# Nanobody edits against a bacterial spore coat protein

Target, a bacterial spore coat protein: MSERAKVVAVVQARMSSERLPGKVLMPLAGRPALWHIIERLKRVSQIDEIIIATSDRTDDDPIEALVSWLNTPGVRLFRGSRDDVLSRFYLALAQTEAEVVVRITGDTPLICVEHLERMLTHLLQSDAIGVDGHFARTGLTLGFGSEAYRVSALVDAHLLAMRPEEREHVTLFIKERPRVYPVEYLKPDPALCSEFRLTMDYPEDYALLREIYDALYRPGDIVDCRRVLEWLHRRPDLVERNAHCLQRSAR

Starting nanobody, numbered sequentially along the chain: EVQLVESGGGLVQAGGSLRLSCAASGFMVPLFSMGWYRQAPGKQRVVVASISLSGSTDYANSVKGRFTISRDNAKNTVYLQMNSLKPEDTAVYYCARIMKIEGGDYISWGQGTQVTVSS

Modelled complex:
Amino acid sequence: MSERAKVVAVVQARMSSERLPGKVLMPLAGRPALWHIIERLKRVSQIDEIIIATSDRTDDDPIEALVSWLNTPGVRLFRGSRDDVLSRFYLALAQTEAEVVVRITGDTPLICVEHLERMLTHLLQSDAIGVDGHFARTGLTLGFGSEAYRVSALVDAHLLAMRPEEREHVTLFIKERPRVYPVEYLKPDPALCSEFRLTMDYPEDYALLREIYDALYRPGDIVDCRRVLEWLHRRPDLVERNAHCLQRSAR
Amino acid sequence: EVQLVESGGGLVQAGGSLRLSCAASGFMVPLFSMGWYRQAPGKQRVVVASISLSGSTDYANSVKGRFTISRDNAKNTVYLQMNSLKPEDTAVYYCARIMKIEGGDYISWGQGTQVTVSS
């Protein structure tokens, strides 16, 4: 226990979303997207505890109901500020012995367990302050990514960050200061890289994720990211559903 | 996919009873507020009964004491027991999942089931 670094995953989740109201509870193969995120994180052997961090507003009560229904050791709820997401992370971690935090957003129901395990192994064996596996700097398929940080950096951010953007975007304070907080961008296995858009931000994204889950999900297991990419390479009809939107967003 | 499938409607004489069922799929009934609404010909769809996440119930004044909303979480099903039916209860009845989120109420509807009460 005290001889090894404790790793806690914090999943930020809210019911509000301008484009997909209630998106964290939208069904994929009959189960909420957030439920799938939790089930996938339970497979990450280095994660000691999962905290669902939501707001203290009544419109987020369904998220509390889901966590209560799960009634799973090692999965619990924290409720805090709606808009100061950094404080929500800080306060959620404040009563833990966590040395490493994994930041998970509620829009990644295909989060890649394999790459996250590699990220945590690397972080725990190095002097890095954080490891980021998001598409923008690593090429890992959009929607597979996550990020992990030494809790000491998140504590600094909470105490020092003054800008609303730094409070909302949790890790922005850290990433803007690479000379103080060295963050590594771990290169993924090429088999986990693609130009597919597998995050859940738009209705077109949800439609694609629904098709993936309907085809590949089996109760008692999690959808394997390699199988998703192999399957989608044979399904250009499905990939096209949100490919045009991604090209426009990239400019 | 969120689906709500109502059943149990039909023709009944005044004073009779009906039990409506709403089989839900694609979401877990206990995570949401659920309701029964009705729409009489030429009228707006109005709430008849609701049941909250905690199980608290609420009813329109016109049906209090006659109608009972309930749920069976194991079957993912919501019920409306309708007793002492009146011709004024004639309407299409809709099961609803209710999300109250900042920025608006978001309601998912079933297809509806016709209830006709003859005098």

All structures and binding effects here are computed estimates that await experimental confirmation.

Design 1. Problem: The edit is alanine in place of Leu31, a binder CDR1 residue that rests against the target's helical Ala65 and Leu66. Keep, cut, or indifferent? Solution: Cut; predicted binding worsens sharply, and the starting design remains the incumbent. No reliable pose emerges, probably because alanine is too short to cover this nonpolar patch.

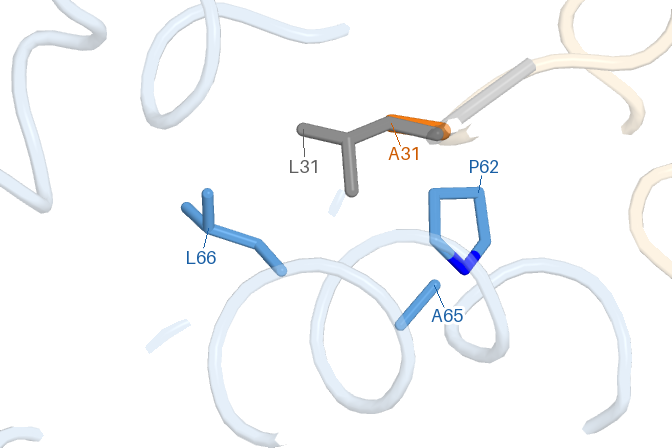
Alanine (orange, new) in place of Leu31 (gray, old), with target Pro62, Ala65 and Leu66 (blue). Each close-up shows one of several predicted models, with close polar atoms joined by dashes; the description keeps to bonds found in a majority of the models.

Design 2. Problem: The binder's Ile101, in CDR3, lies against target Met15, Ser16 and Pro21. If the budget covers only variants expected to bind better, does proline in place of Ile101 qualify? Solution: It doesn't; predicted binding goes far down. The binder has no convincing placement. Proline may both remove nonpolar contact and force the loop's backbone into an unsuitable shape.

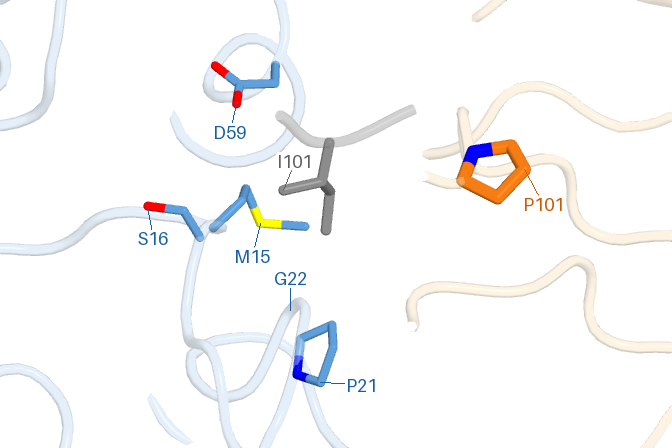
Proline in place of Ile101, laid onto the incumbent's pose beside target Met15, Ser16 and Pro21.

Design 3. Problem: Phe32, in the binder's CDR1, contacts target Leu25. Describe the change in predicted affinity with tyrosine in place of Phe32. Solution: Predicted affinity holds about steady, so the incumbent stays. Tyrosine only grazes Leu25. The retained aromatic ring seems sufficient, and the added hydroxyl brings no evident benefit.

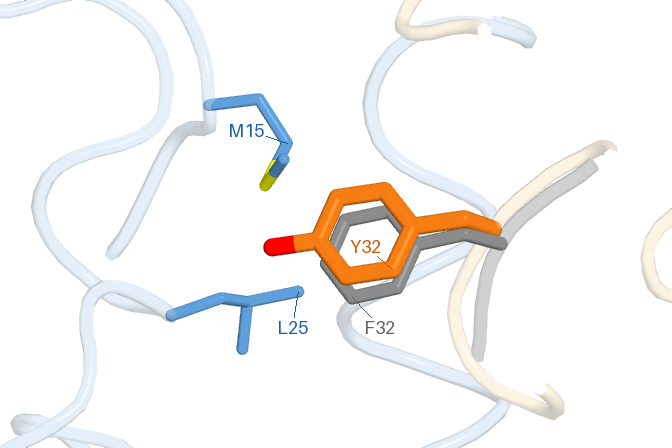
Tyrosine in place of Phe32, with target Met15 and Leu25.

Design 4. Problem: The binder's Met28, in CDR1, leans on target Trp69. How would isoleucine in place of Met28 change the interaction? Solution: It is predicted to strengthen it, and this design becomes the incumbent. Isoleucine keeps the Trp69 contact and adds target Pro32. Its compact, branched shape plausibly fits these two rings better than flexible methionine does.

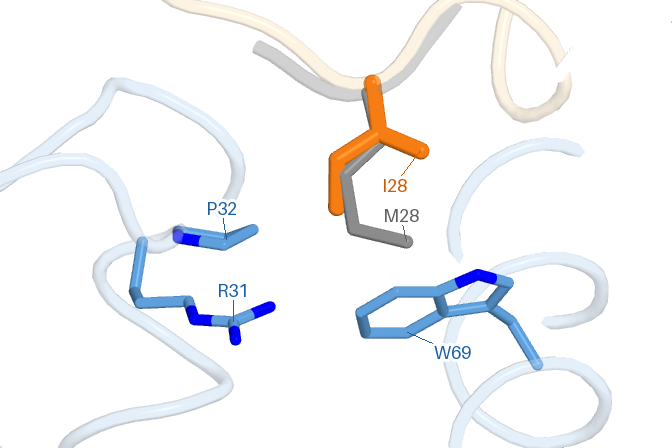
Isoleucine in place of Met28, with target Arg31, Pro32 and Trp69.

Design 5. Problem: Leu53, in the binder's CDR2, sits against the target's helical Asp61 and Pro62. Does methionine in place of Leu53 tend to improve or spoil binding? Solution: It is predicted to spoil it badly and is dropped. Methionine touches the same residues, so the contacts do not explain the loss. A longer, unbranched chain may be costlier to hold still.

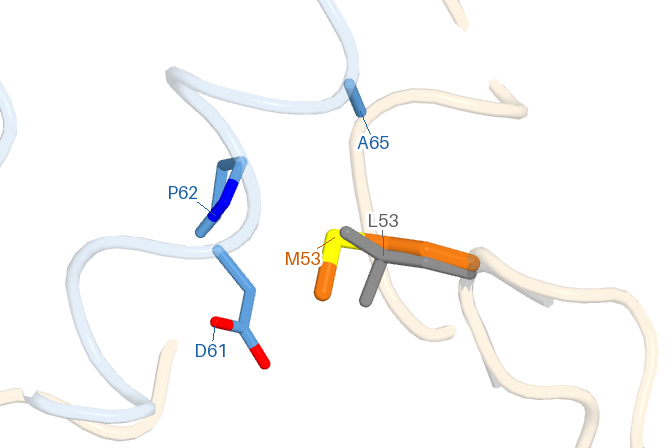
Methionine in place of Leu53, with target Asp61, Pro62 and Ala65.

Design 6. Problem: Make a call on valine in place of Phe32, the binder's contact with target Leu25: keep, cut, or indifferent? Solution: Cut; computed binding is far worse. No dependable pose is found, which suggests that small, branched valine cannot fill the space the ring occupies, despite being hydrophobic.

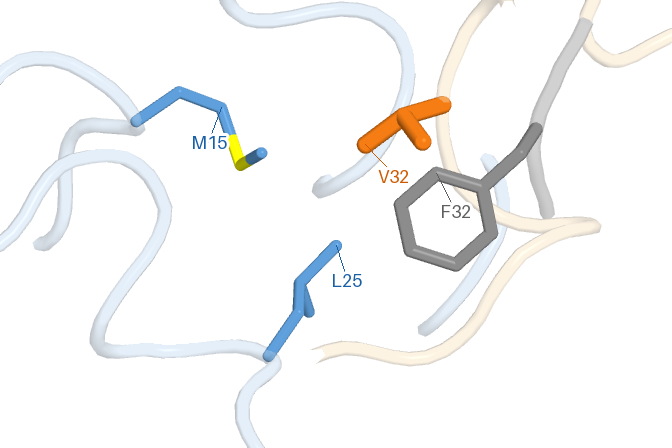
Valine in place of Phe32, with target Met15 and Leu25.

Design 7. Problem: Only predicted gains earn a place in the budget. Does isoleucine in place of Leu53, which meets target Asp61 and Pro62, qualify? Solution: It qualifies; predicted binding goes up, and the incumbent now carries Ile28 and Ile53. The contact partners are unchanged. Branching nearer the backbone may present the same nonpolar bulk in a better-fitting shape.

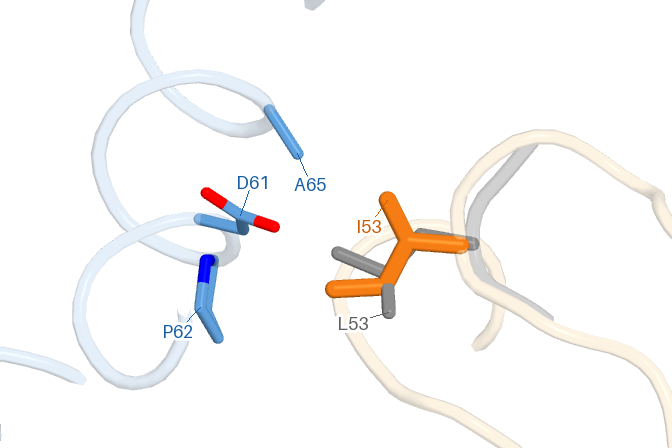
Isoleucine in place of Leu53, with target Asp61, Pro62 and Ala65.

Design 8. Problem: The binder's Gly26, in CDR1, just brushes target Pro27. Describe the effect on predicted affinity of proline in place of Gly26. Solution: Predicted affinity is essentially level, and glycine stays. The proline settles against Pro27, but this added contact may be worth little, or may be offset by the constraint on the backbone.

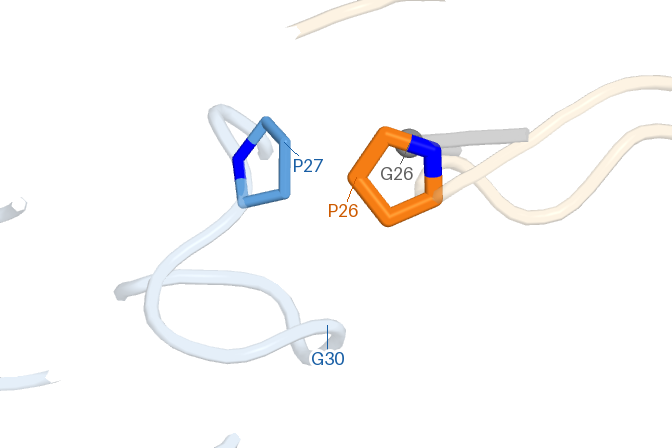
Proline in place of Gly26, with target Pro27 and Gly30.

Design 9. Problem: In the incumbent, Met99 of CDR3 presses against target Met15. How would asparagine in place of Met99 change the interaction? Solution: It would be expected to weaken it greatly, so methionine stays. The variant finds no trustworthy pose. A short, polar amide is probably a poor substitute beside the target's nonpolar methionine.

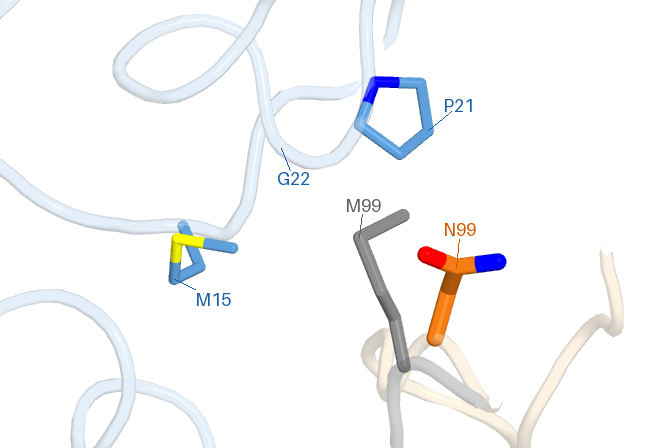
Asparagine in place of Met99, laid onto the incumbent's pose beside target Met15, Pro21 and Gly22.

Design 10. Problem: The binder's Glu102, in CDR3, forms salt bridges with target Arg57 and Arg82. It also makes a backbone hydrogen bond to target Asp59, whose like charge lies close by. Does glutamine in place of Glu102 tend to improve or spoil binding? Solution: It tends to spoil modelled binding, and the incumbent stands. The hydrogen bond survives, but the salt bridges vanish. Attraction to the arginines apparently outweighs any repulsion from Asp59.

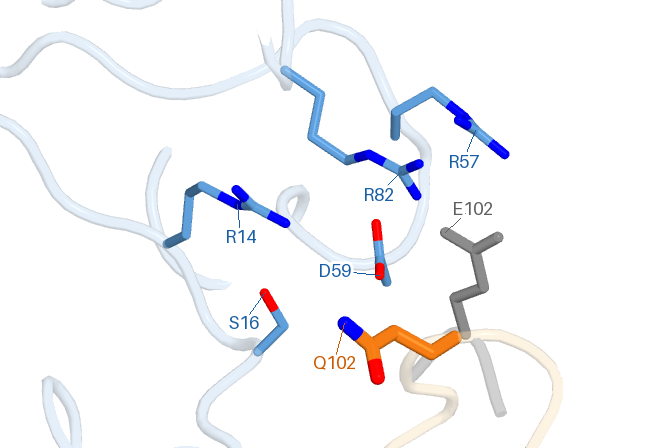
Glutamine in place of Glu102, with target Arg57, Asp59 and Arg82.

Design 11. Problem: The edit is lysine in place of Gly104, a binder CDR3 residue with no consistent target contact. Keep, cut, or indifferent? Solution: Keep; predicted binding improves, and Lys104 joins Ile28 and Ile53 in the incumbent. Lysine makes no lasting target contact either, but binder Glu102 now rests on target Ser16, and its charge no longer crowds target Asp59. The benefit may therefore be indirect, through the loop's shape or charge.

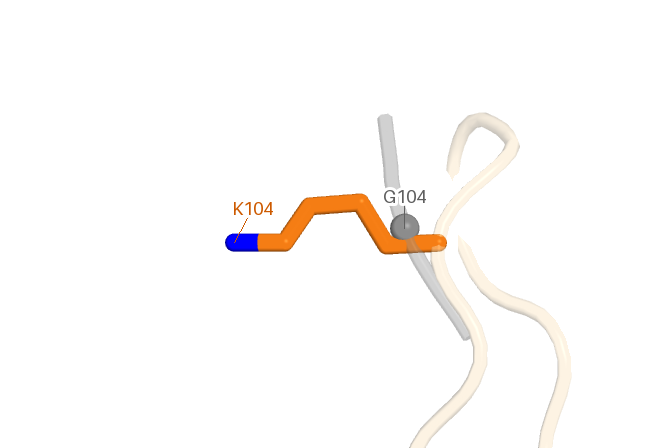
Lysine in place of Gly104, with no target residue near enough to draw.

Design 12. Problem: With the budget limited to predicted improvements, does phenylalanine in place of Leu31, the binder's contact with target Ala65 and Leu66, qualify? Solution: It doesn't; predicted binding goes down. The ring keeps those contacts and also reaches target Trp69, so lost contact is not the explanation. Its bulk may sit awkwardly against the helix.

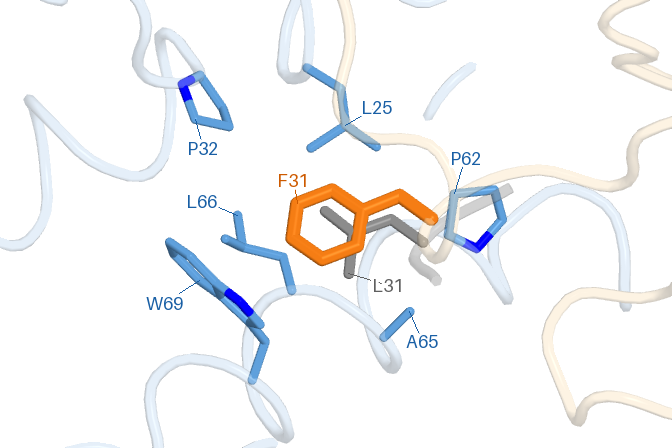
Phenylalanine in place of Leu31, with target Ala65, Leu66 and Trp69.

Design 13. Problem: The binder's Ile28 nestles against target Pro32 and Trp69. Describe the change in predicted affinity with tyrosine in place of Ile28. Solution: Predicted affinity falls, so isoleucine stays. Tyrosine retains those partners and also touches and hydrogen-bonds to target Arg31. The extra contacts leave the decline unexplained, though a large ring may fit less comfortably than a compact aliphatic group.

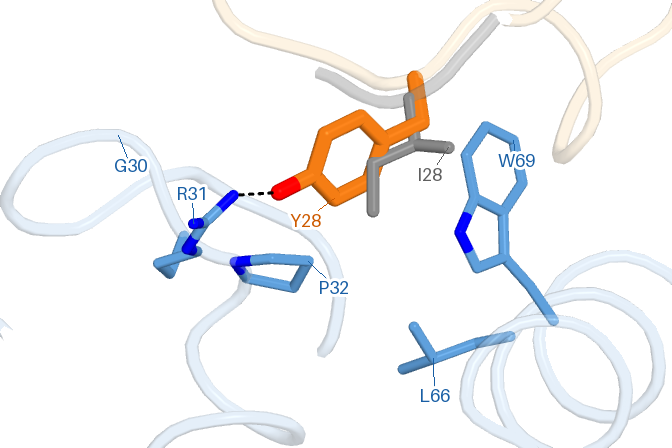
Tyrosine in place of Ile28, with target Arg31, Pro32 and Trp69.

Design 14. Problem: How would threonine in place of Leu31, which lies on target Ala65 and Leu66, change the interaction? Solution: It likely wouldn't; computed binding is about the same, and the incumbent holds. Threonine touches the same residues. Its methyl-bearing branch may supply enough nonpolar surface despite the neighboring hydroxyl.

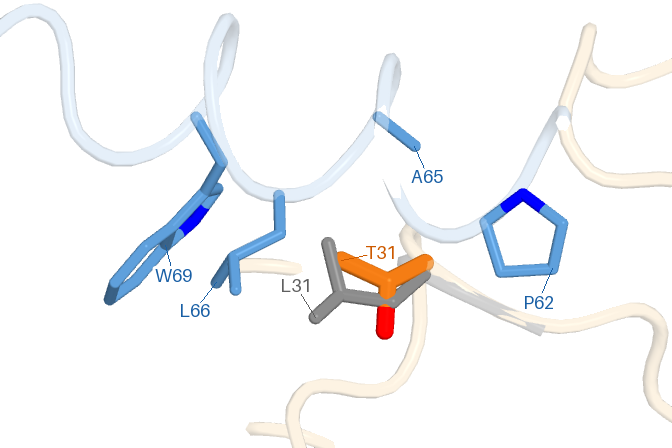
Threonine in place of Leu31, with target Pro62, Ala65, Leu66 and Trp69.

Design 15. Problem: Is arginine in place of Phe32, whose ring meets target Leu25, likely to improve or spoil binding? Solution: It is expected to spoil it severely and is set aside. No credible pose results. A flexible, charged side chain is presumably ill suited to replace a nonpolar ring against leucine.

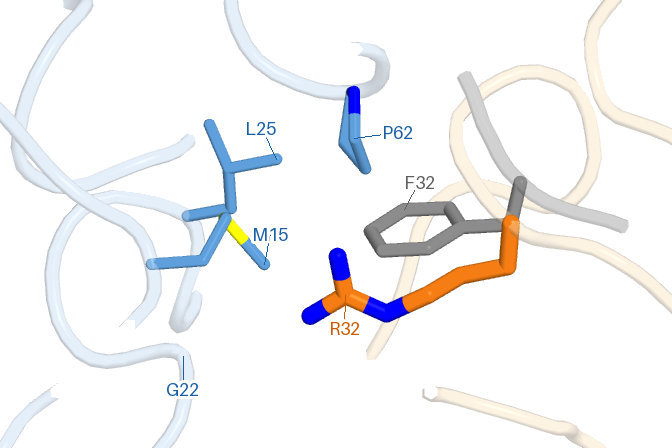
Arginine in place of Phe32, with target Met15, Gly22, Leu25 and Pro62.

Design 16. Problem: Make a call on leucine in place of Phe32, which rests on target Leu25: keep, cut, or indifferent? Solution: Cut; predicted binding worsens. Leucine still reaches Leu25 and adds target Pro62. It costs less than valine or arginine, but only tyrosine matches phenylalanine, which suggests that a broad, flat ring matters here.

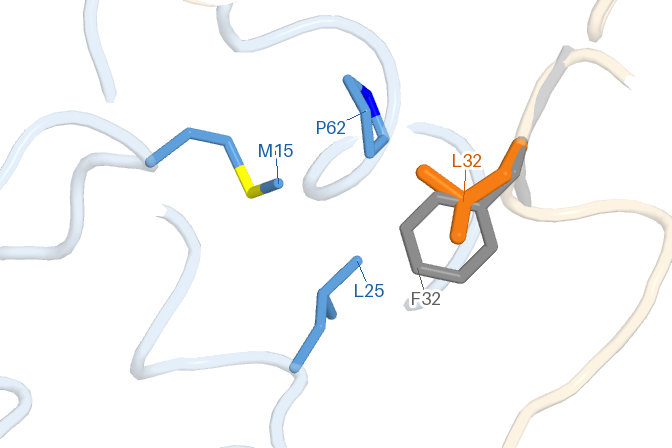
Leucine in place of Phe32, with target Met15, Leu25 and Pro62.

Design 17. Problem: The binder's Leu31 covers target Ala65 and Leu66. Does asparagine in place of Leu31 qualify for a budget reserved for predicted gains? Solution: It doesn't; predicted binding drops steeply. The binder adopts a different pose, in which asparagine touches target Ser194, hydrogen-bonds to target His233 and the backbone of Cys193, and pairs backbone to backbone with target Glu195. These contacts probably reflect loss of the original fit, since asparagine lacks the nonpolar branch of leucine or threonine.

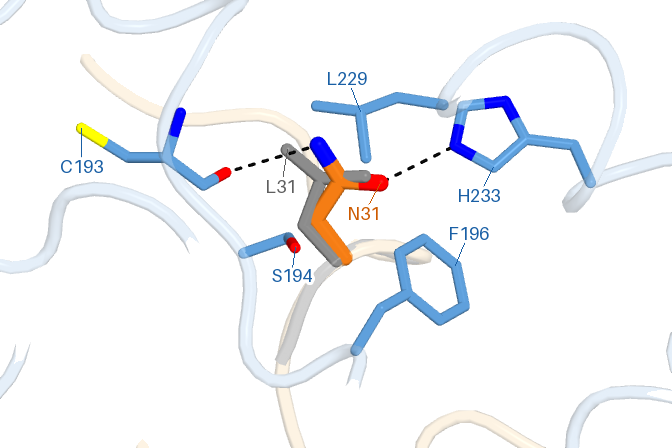
Asparagine in place of Leu31, with the old binder laid onto the new pose near target Cys193, Ser194 and His233.

The best overall is design 11, with isoleucine in place of Met28, isoleucine in place of Leu53 and lysine in place of Gly104. It is predicted to bind far better than the starting design, and its interface is modelled with confidence.

Its sequence: EVQLVESGGGLVQAGGSLRLSCAASGFIVPLFSMGWYRQAPGKQRVVVASISISGSTDYANSVKGRFTISRDNAKNTVYLQMNSLKPEDTAVYYCARIMKIEGKDYISWGQGTQVTVSS

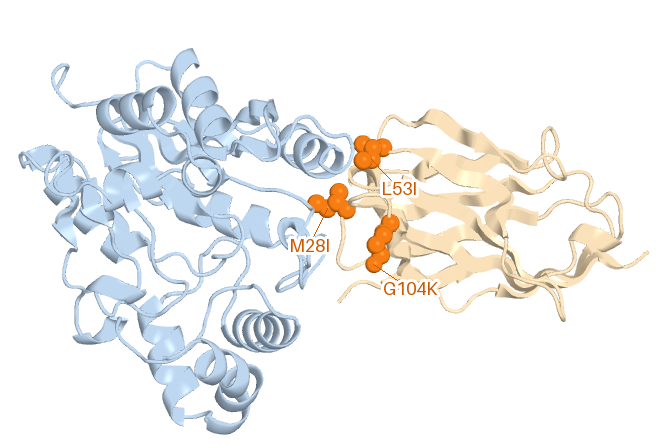
The whole final complex, with the target pale blue, the binder pale orange and the side chains that differ from the start as orange spheres.

Against this target, the predictions favor closely fitted nonpolar side chains in CDR1 and CDR2. Isoleucine does best at binder position 28, against target Pro32 and Trp69, and at 53, against target Asp61 and Pro62. Position 31 suits a medium-sized side chain with a nonpolar branch, leucine or threonine, against target Ala65 and Leu66. Position 32 suits an aromatic ring near target Leu25.

In CDR3, they favor keeping Met99, the nonpolar Ile101 against target Met15, Ser16 and Pro21, and a negative charge at 102 to pair with target Arg82. Lysine is preferred to glycine at 104, apparently for indirect reasons. Binder Tyr106 also contacts target Pro21, though no edit tests it.

The predictions disfavor alanine, asparagine or phenylalanine at binder position 31, the nonaromatic replacements tried at 32, tyrosine at 28, methionine at 53, asparagine at 99, proline at 101 and loss of the charge at 102. Touching more target residues does not by itself improve predicted binding; matching their shape and chemistry appears to matter more.